Substitutions in a minibinder against a Campylobacter curvus DMP19 family protein

Target, the DMP19 family protein or possibly one domain of it: MVQKHIVITKKTIENLNEDNYFDVIEPLWFSVDIYDSYEIYERTLQPFSREQRYVFATEWLIAEVGNGGFEQFFDNSTGIVLKDALDGFRQLGCDDALSVIERVMECYGVFPSLDRKTRWAEMENISDEEWDKIDALDSEFYELEIYPKMLSYIKANADKFLFDGVVDTE

Starting binder, 84 residues: SRRKERREEEREKRKEEVLKEIKEILERYGIDVEEFEDVLEEMPLYFLEQMLKALRRAEEKGKDAEEILEVVLSFFKMWKIYER

In silico complex, binder last:
Amino acid sequence: MVQKHIVITKKTIENLNEDNYFDVIEPLWFSVDIYDSYEIYERTLQPFSREQRYVFATEWLIAEVGNGGFEQFFDNSTGIVLKDALDGFRQLGCDDALSVIERVMECYGVFPSLDRKTRWAEMENISDEEWDKIDALDSEFYELEIYPKMLSYIKANADKFLFDGVVDTE
Amino acid sequence: SRRKERREEEREKRKEEVLKEIKEILERYGIDVEEFEDVLEEMPLYFLEQMLKALRRAEEKGKDAEEILEVVLSFFKMWKIYER
């Protein structure tokens, strides 16, 4: 067991920028379980604020889409964060991101399951033509300027991101 | 599938372009690219693109070589946390 003491203060948040914003959700990266069930995901989120939850979920979606598109996001366990990411983009005021994701979901055909194996079955029913549309939406999503709004959200809600605690990094 | 092959080719081409730009910036600051080359080439595209944006901002603000290096190392840290 390797433990890390993480301290996030108002000064930490005042110094946040697009290059280090990730530091504010580092406690969640080590504490929140996205790899099992939605029930476990919810349970491991209990120590954290709704605002932390939204930034965590939106960041997972952004990173996965940036690395391998929406297909990767749905294929990986990360798809479990979808509901929180949608709520998060709404709270961030990212209507453009919401519009893209909603159009992806139209191509997907159903609300993507929170269960990974069910998502794999859903994805097998998506035609190559619909995948081509989703691929184009990956490109559209990539061009969006999300981080300035995410950063503003964090700074406007600084008291909800404070942390002083020990996490297990293993 | 043929679609997945096209997508992988596009990502590889973009990754090569992004890596080239990152290395050019580091060389302008006298930072030894060979020290980081293996790690940079392993990093996923998303992290490399975020790093490139941060390096460009740092360069525009007149940061020095030590500050440029700190940007690179911060993105190595972020990637390692994601990988866990």
């Amino acid at each position: 067991m390797v433990q890390k003491h993480i301290v996030i203060t108002k000064k930490t948040i005042e110094n946040l920028n697009e290059d280090n914003y990730f530091d504010v959700i580092e406690p969640l990266w080590f504490s929140v379980d996205i790899y099992d069930s939605y029930e476990i995901y919810e349970r491991t989120l209990q120590p954290f604020s709704r605002e932390q939850r939204y930034v965590f979920a939106t960041e997972w979606l952004i990173a996965e889409v940036g690395n391998g598109g929406f297909e990767q996001f749905f294929d990986n366990s990360t798809g479990i964060v979808l509901k929180d990411a949608l709520d998060g983009f709404r709270q961030l005021g990212c209507d453009d991101a919401l519009s893209v994701i909603e159009r992806v979901m139209e191509c997907y055909g159903v609300f993507p399951s929170l269960d990974r194996k069910t998502r794999w079955a859903e994805m097998e029913n998506i035609s190559d033509e619909e995948w081509d549309k989703i691929d184009a939406l990956d490109s559209e999503f990539y061009e969006l300027e999300i981080y300035p709004k995410m950063l503003s959200y964090i700074k406007a809600n600084a008291d909800k991101f404070l942390f002083d605690g020990v996490v297990d990094t293993e | 599938s043929r679609r997945k092959e096209r997508r992988e080719e596009e990502r590889e081409k973009r990754k090569e372009e992004v890596l080239k730009e990152i290395k050019e910036i580091l060389e302008r600051y006298g930072i030894d690219v060979e020290e980081f080359e293996d790690v940079l080439e392993e990093m996923p595209l998303y992290f490399l693109e975020q790093m490139l944006k941060a390096l460009r901002r740092a360069e525009e603000k007149g940061k020095d070589a030590e500050e440029i290096l700190e940007v690179v190392l911060s993105f190595f840290k972020m990637w390692k946390i994601y990988e866990r």

The target site was mostly helical. It included an aromatic group (Phe22, Trp29, Phe30, Trp60), a stretch of mainly small residues from Ala63 to Gly68, and acidic patches around Glu18 and Asp19 and around Glu71, Asp132, Asp135 and Asp138. The binder faced it with helices 1, 3 and 4 and nearby loop residues. All structures and outcomes here came from computation, and none from an assay.

Step 1 was Tyr46Gln, in binder helix 3, with the starting design as the current lead. The tyrosine lay against target Ile62, Ala63, Gly66 and Asn67, and hydrogen-bonded to Tyr147 and, through the backbone, to Asn67. My read of the prediction was a large loss in affinity. The variant could not be placed reliably on the target. Glutamine can form hydrogen bonds, but probably could not replace a flat ring spread over these small residues.

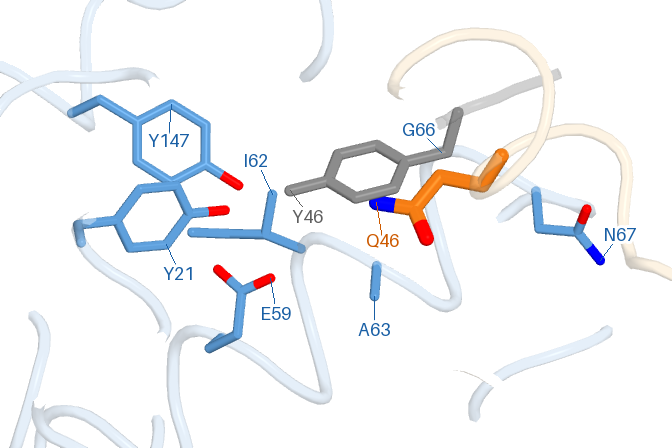
Tyr46Gln near target Ile62, Ala63, Gly66, Asn67 and Tyr147, with the old side chain gray, the new one orange and target residues blue. Dashes in these pictures mark polar contacts in a single prediction; the discussion ignores those that don't recur across predictions.

Step 2, Arg57Gln, changed a helix 3 arginine that rested on target Glu18 and formed salt bridges with Glu18 and Asp19. It was predicted to disfavor complex formation strongly, and no dependable binding geometry emerged. A shorter, neutral side chain presumably left those carboxylates without their counter-charge.

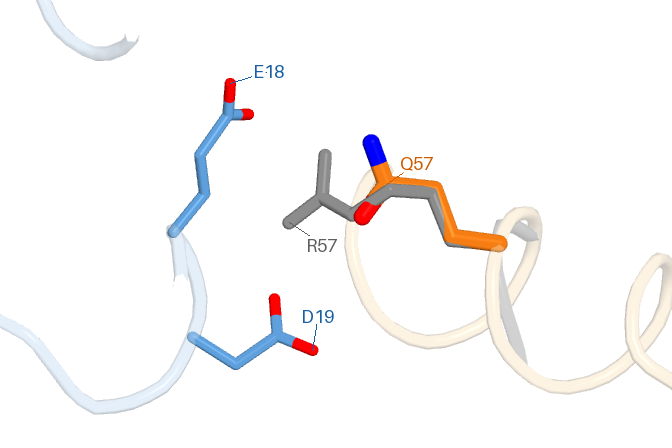
Arg57Gln, overlaid on the earlier design's pose, with target Glu18 and Asp19.

Step 3 was Arg84Ile. The binder's C-terminal arginine touched target Phe30 and Thr169 and hydrogen-bonded to the Thr169 backbone. Relative to the current lead, predicted affinity was lowered, and the variant's position was uncertain. Isoleucine kept some nonpolar surface, but may have lacked the reach and hydrogen-bond donors that suited this spot.

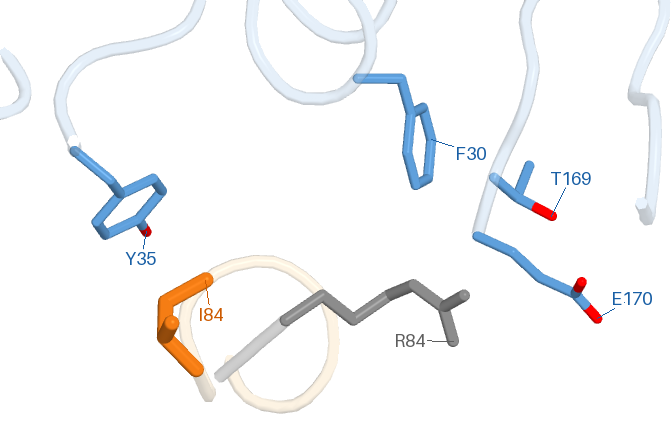
Arg84Ile, overlaid on the earlier design's pose, near target Phe30 and Thr169.

Step 4, Leu45His, replaced a helix 3 leucine that only grazed target Asn67. Modelled binding was weaker, with no well-defined complex. So marginal a contact did not explain the loss, although a polar ring might have disturbed the binder's own packing beside Tyr46.

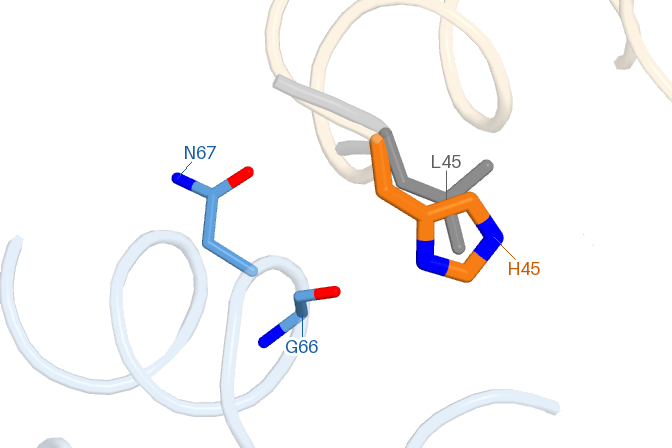
Leu45His with target Gly66 and Asn67.

Step 5 was Arg3Tyr, in binder helix 1. The arginine paired with target Glu71 and Asp135 while leaning on Trp131. The variant was predicted to underperform the current lead by a wide margin, and its docking was unresolved. A ring could in principle stack on tryptophan, so the missing positive charge was the likelier problem.

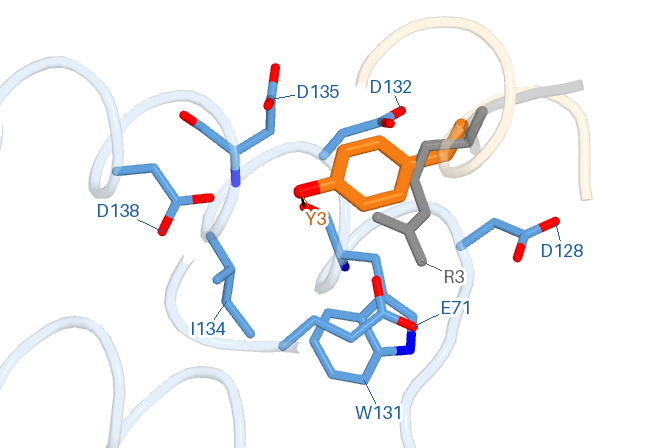
Arg3Tyr near target Glu71, Trp131 and Asp135.

Step 6, Pro44Val, altered the binder loop just before helix 3, where proline sat against target Asn67. I read the computed result as a large drop in affinity. No trustworthy arrangement of the chains was found. Valine branches close to the backbone, which may have suited this turn into a helix poorly.

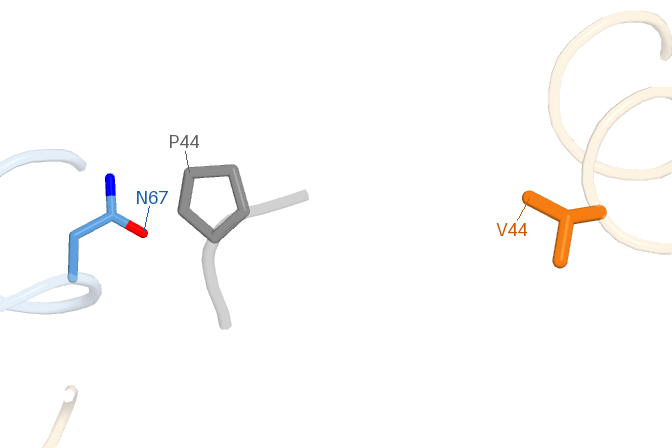
Pro44Val, overlaid on the earlier design's pose, with target Asn67.

Step 7 was Ile81Ala, in binder helix 4, where isoleucine contacted target Phe22, Glu26, Trp29 and Phe30. In the prediction it left complex formation essentially unaffected. Alanine still touched Phe22 and made a backbone hydrogen bond to Trp29. Despite its broad contact, the isoleucine's bulk seemed dispensable. The lead kept Ile81.

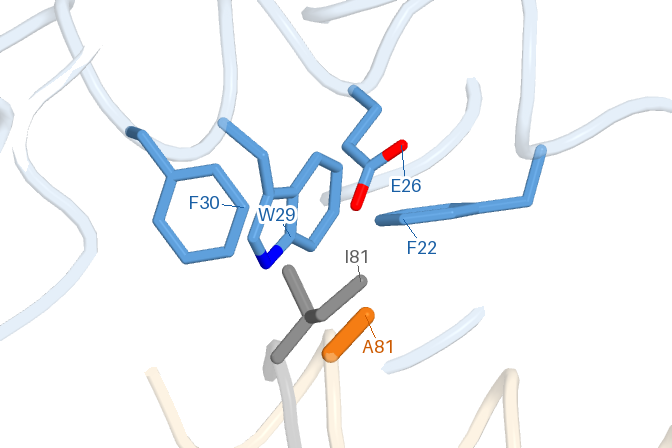
Ile81Ala with target Phe22, Glu26, Trp29 and Phe30.

Step 8, Lys4Tyr, replaced the binder's helix 1 lysine that formed a salt bridge with target Glu71. Computed affinity fell relative to the current lead, and the binding mode became unclear. As at position 3, a neutral ring was probably a poor exchange for a cation facing acidic surface.

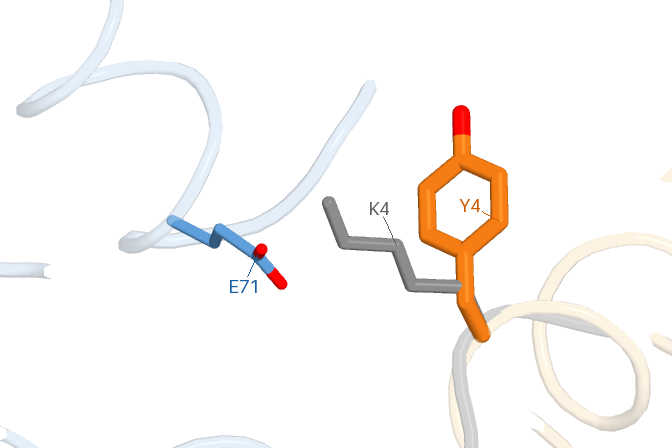
Binder Lys4Tyr with target Glu71.

Step 9 was Arg84Glu, reversing the charge of the binder residue that met target Phe30 and Thr169. Binding was predicted to be weaker, and the model settled on no convincing placement. Neither glutamate nor isoleucine can donate a side-chain hydrogen bond to a backbone carbonyl, and both are shorter than arginine, which could account for both results.

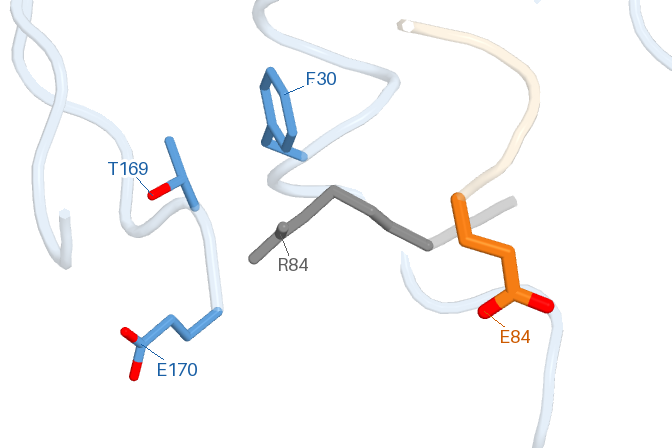
Arg84Glu with target Phe30, Thr169 and Glu170.

Step 10, Met78His, changed a helix 4 methionine that lay on target Phe22. The variant was predicted to outbind the current lead. Histidine kept the Phe22 contact and added a hydrogen bond to target Glu59. A ring with polar nitrogens plausibly suited a spot that was both aromatic and acidic. This design became the current lead.

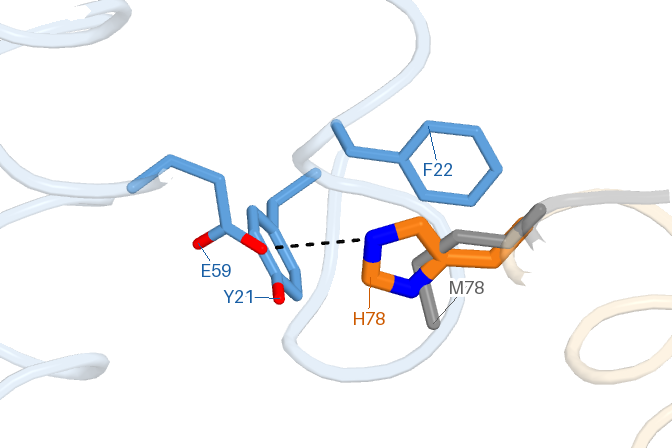
Met78His with target Tyr21, Phe22 and Glu59.

Step 11 was Pro44Leu. In the His78 lead, the binder's proline only brushed target Asn67. My reading of the model was a gain in affinity. Leucine made fuller contact with Asn67. Elsewhere, binder Ser74 gained a hydrogen bond to the target Asp19 backbone and binder Lys77 a salt bridge with target Glu26, while binder Ile81 lost a backbone hydrogen bond to target Trp29.

Leucine is longer than valine and branches farther from the backbone, so it may have reached Asn67 without crowding the turn. The comparison was imperfect, since valine had been tried with Met78 still present. Leu44 was carried forward alongside His78.

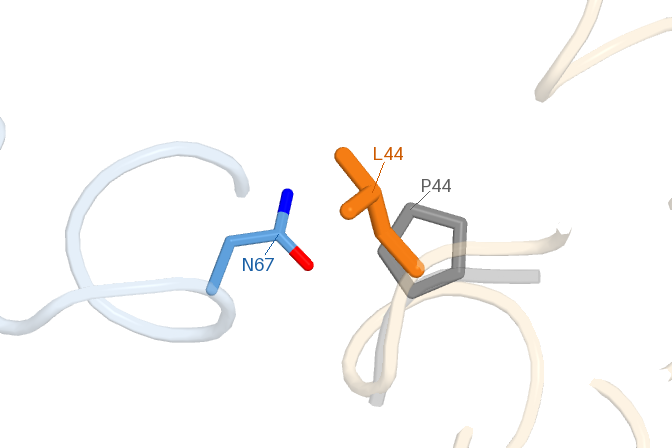
Pro44Leu with target Asn67.

Step 12 was Lys77Tyr, in binder helix 4. The lysine touched target Phe22 and formed salt bridges with Asp23 and Glu26, but also sat near the positive charge of target Lys4. The substitution was predicted to favor complex formation. Tyrosine rested on Glu26 and hydrogen-bonded to both Glu26 and target Lys4. Binder Ile81 recovered its backbone bond to target Trp29, while binder Ser74 and Phe75 lost contact with target Asp19, and Arg57 no longer rested on target Glu18.

A hydroxyl can both donate and accept hydrogen bonds, so it probably turned a repulsive neighbor into a partner, outweighing the lost salt bridges. Tyr77 joined His78 and Leu44 in the current lead.

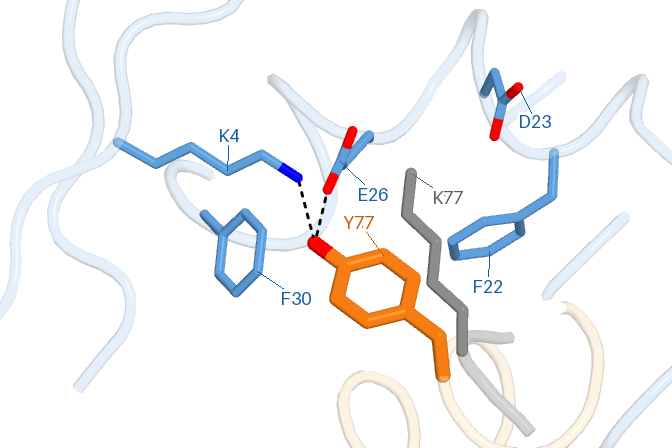
Lys77Tyr near target Lys4, Phe22, Asp23 and Glu26.

Step 13, Tyr82Thr, replaced a helix 4 tyrosine that nestled against target Trp29, Trp60 and Ala63 and hydrogen-bonded to Glu64 and Asn67. Against the current lead, predicted affinity was sharply lowered, and the complex was poorly determined. Threonine kept a hydroxyl, but was probably too short to fill the space by the tryptophans or reach the polar partners.

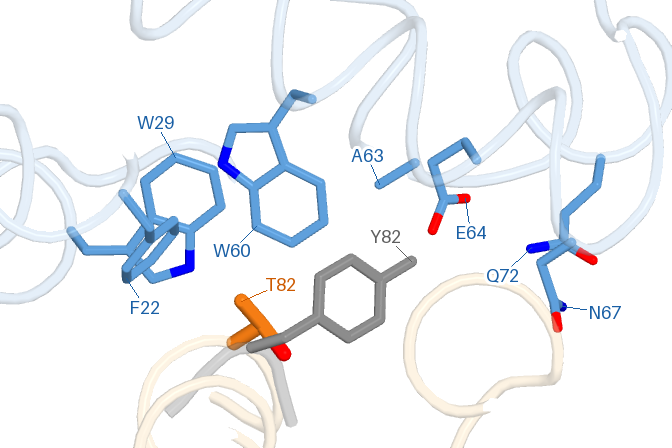
Tyr82Thr near target Trp29, Trp60, Ala63, Glu64 and Asn67.

Step 14 was Arg7Lys, in binder helix 1. The arginine lay along target Asp135 and paired with Asp135 and Asp138. Computed binding was about the same. Lysine preserved those contacts and added a salt bridge to target Glu71 and a hydrogen bond to the Gly68 backbone, while binder Arg11 lost its hold on Gly68. Either cation appeared to serve, and the lead kept Arg7.

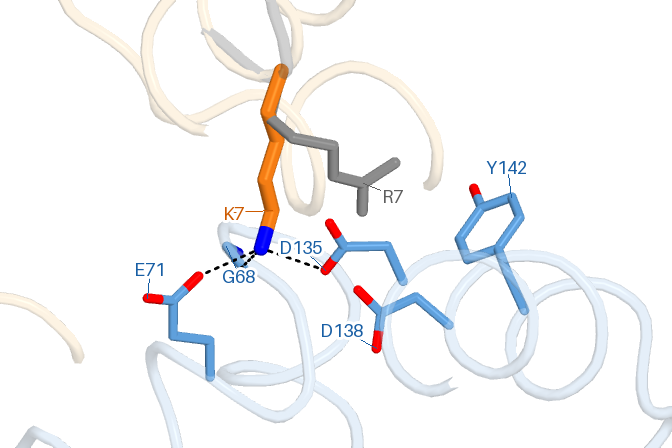
Arg7Lys near target Gly68, Glu71, Asp135 and Asp138.

Step 15, Arg3Gln, returned to the binder arginine that bridged target Glu71 and Asp135 beside Trp131. The variant was predicted to fall far short of the current lead. Glutamine instead touched and hydrogen-bonded to target Asp132, and binder Arg6 lost its salt bridge to that residue. Hydrogen bonds from binder Arg11 to the target Gly68 backbone and from binder Tyr46 to target Tyr21 also disappeared. Taken with the tyrosine result, this suggested that position 3 depended on a long, positively charged side chain.

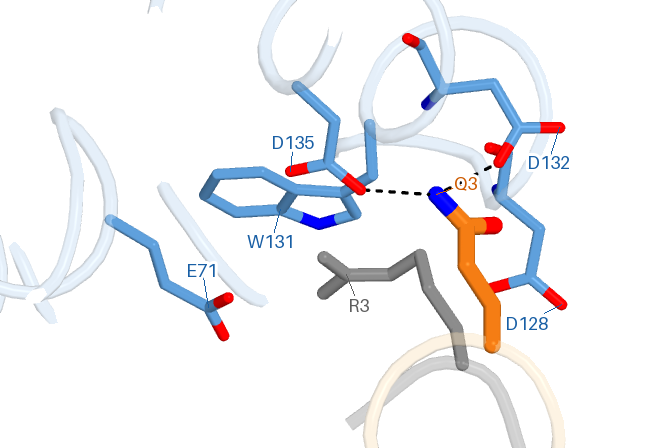
Arg3Gln near target Glu71, Trp131, Asp132 and Asp135.

Step 16 was Val71Ile, at a binder helix 4 position with no consistent target contact. I read the prediction as no real difference in affinity. Isoleucine just reached target Asp19, and binder Arg57 again rested on target Glu18. An extra carbon at the rim probably offered little to a carboxylate, and Val71 stayed.

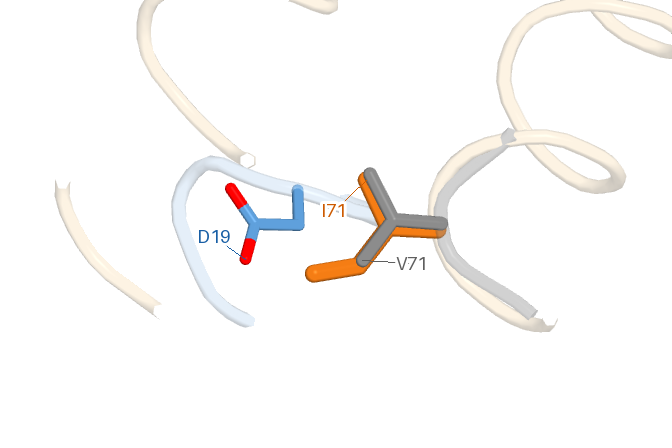
Val71Ile with target Asp19.

Step 17, Lys80Glu, reversed the charge at another binder helix 4 position without a lasting target contact. Modelled complex formation was essentially unaffected. Glutamate also stayed clear of the target, though binder Arg84 lost a hydrogen bond to the target Trp29 backbone. The side chain was presumably too remote for its charge to matter much, and Lys80 stayed.

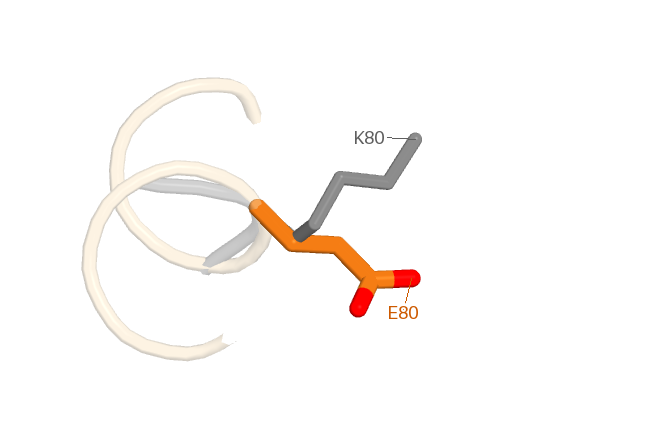
Lys80Glu, with no target residue close enough to be drawn.

The best design overall was the lead from step 12, Pro44Leu/Lys77Tyr/Met78His. It was predicted to bind far better than the starting design, with a confidently modelled interface.

Its sequence: SRRKERREEEREKRKEEVLKEIKEILERYGIDVEEFEDVLEEMLLYFLEQMLKALRRAEEKGKDAEEILEVVLSFFYHWKIYER

In this model binder His78 still lay on target Phe22, but its hydrogen bond to Glu59 was absent, leaving that explanation for its benefit tentative. Binder Tyr46 now hydrogen-bonded to target Glu59 and Tyr21 as well as Tyr147.

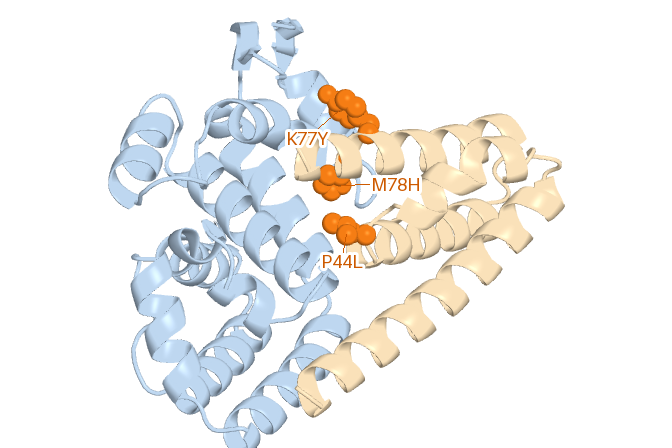
The whole final complex, with the target pale blue, the binder pale orange and side chains that differ from the start as orange spheres.

For this target, the predictions favored tyrosines at binder positions 46 and 82, the first spread over target Ile62 to Asn67 and the second against Trp29 and Trp60. They favored positive charge toward the acidic patches: Arg3 and Lys4 toward target Glu71, arginine or lysine at 7 toward Asp135 and Asp138, and Arg57 toward Glu18 and Asp19. Arginine was also preferred at 84, beside target Phe30 and a backbone hydrogen-bond partner. The gains came from leucine at 44 against target Asn67, histidine at 78 on Phe22, and tyrosine at 77, where the target presented both Lys4 and Glu26.

The predictions argued against shrinking Tyr46 or Tyr82, removing the positive charge at binder positions 3, 4, 57 or 84, and placing valine at 44 or histidine at 45. Positions 71, 80 and 81 tolerated the substitutions tried, without a predicted gain.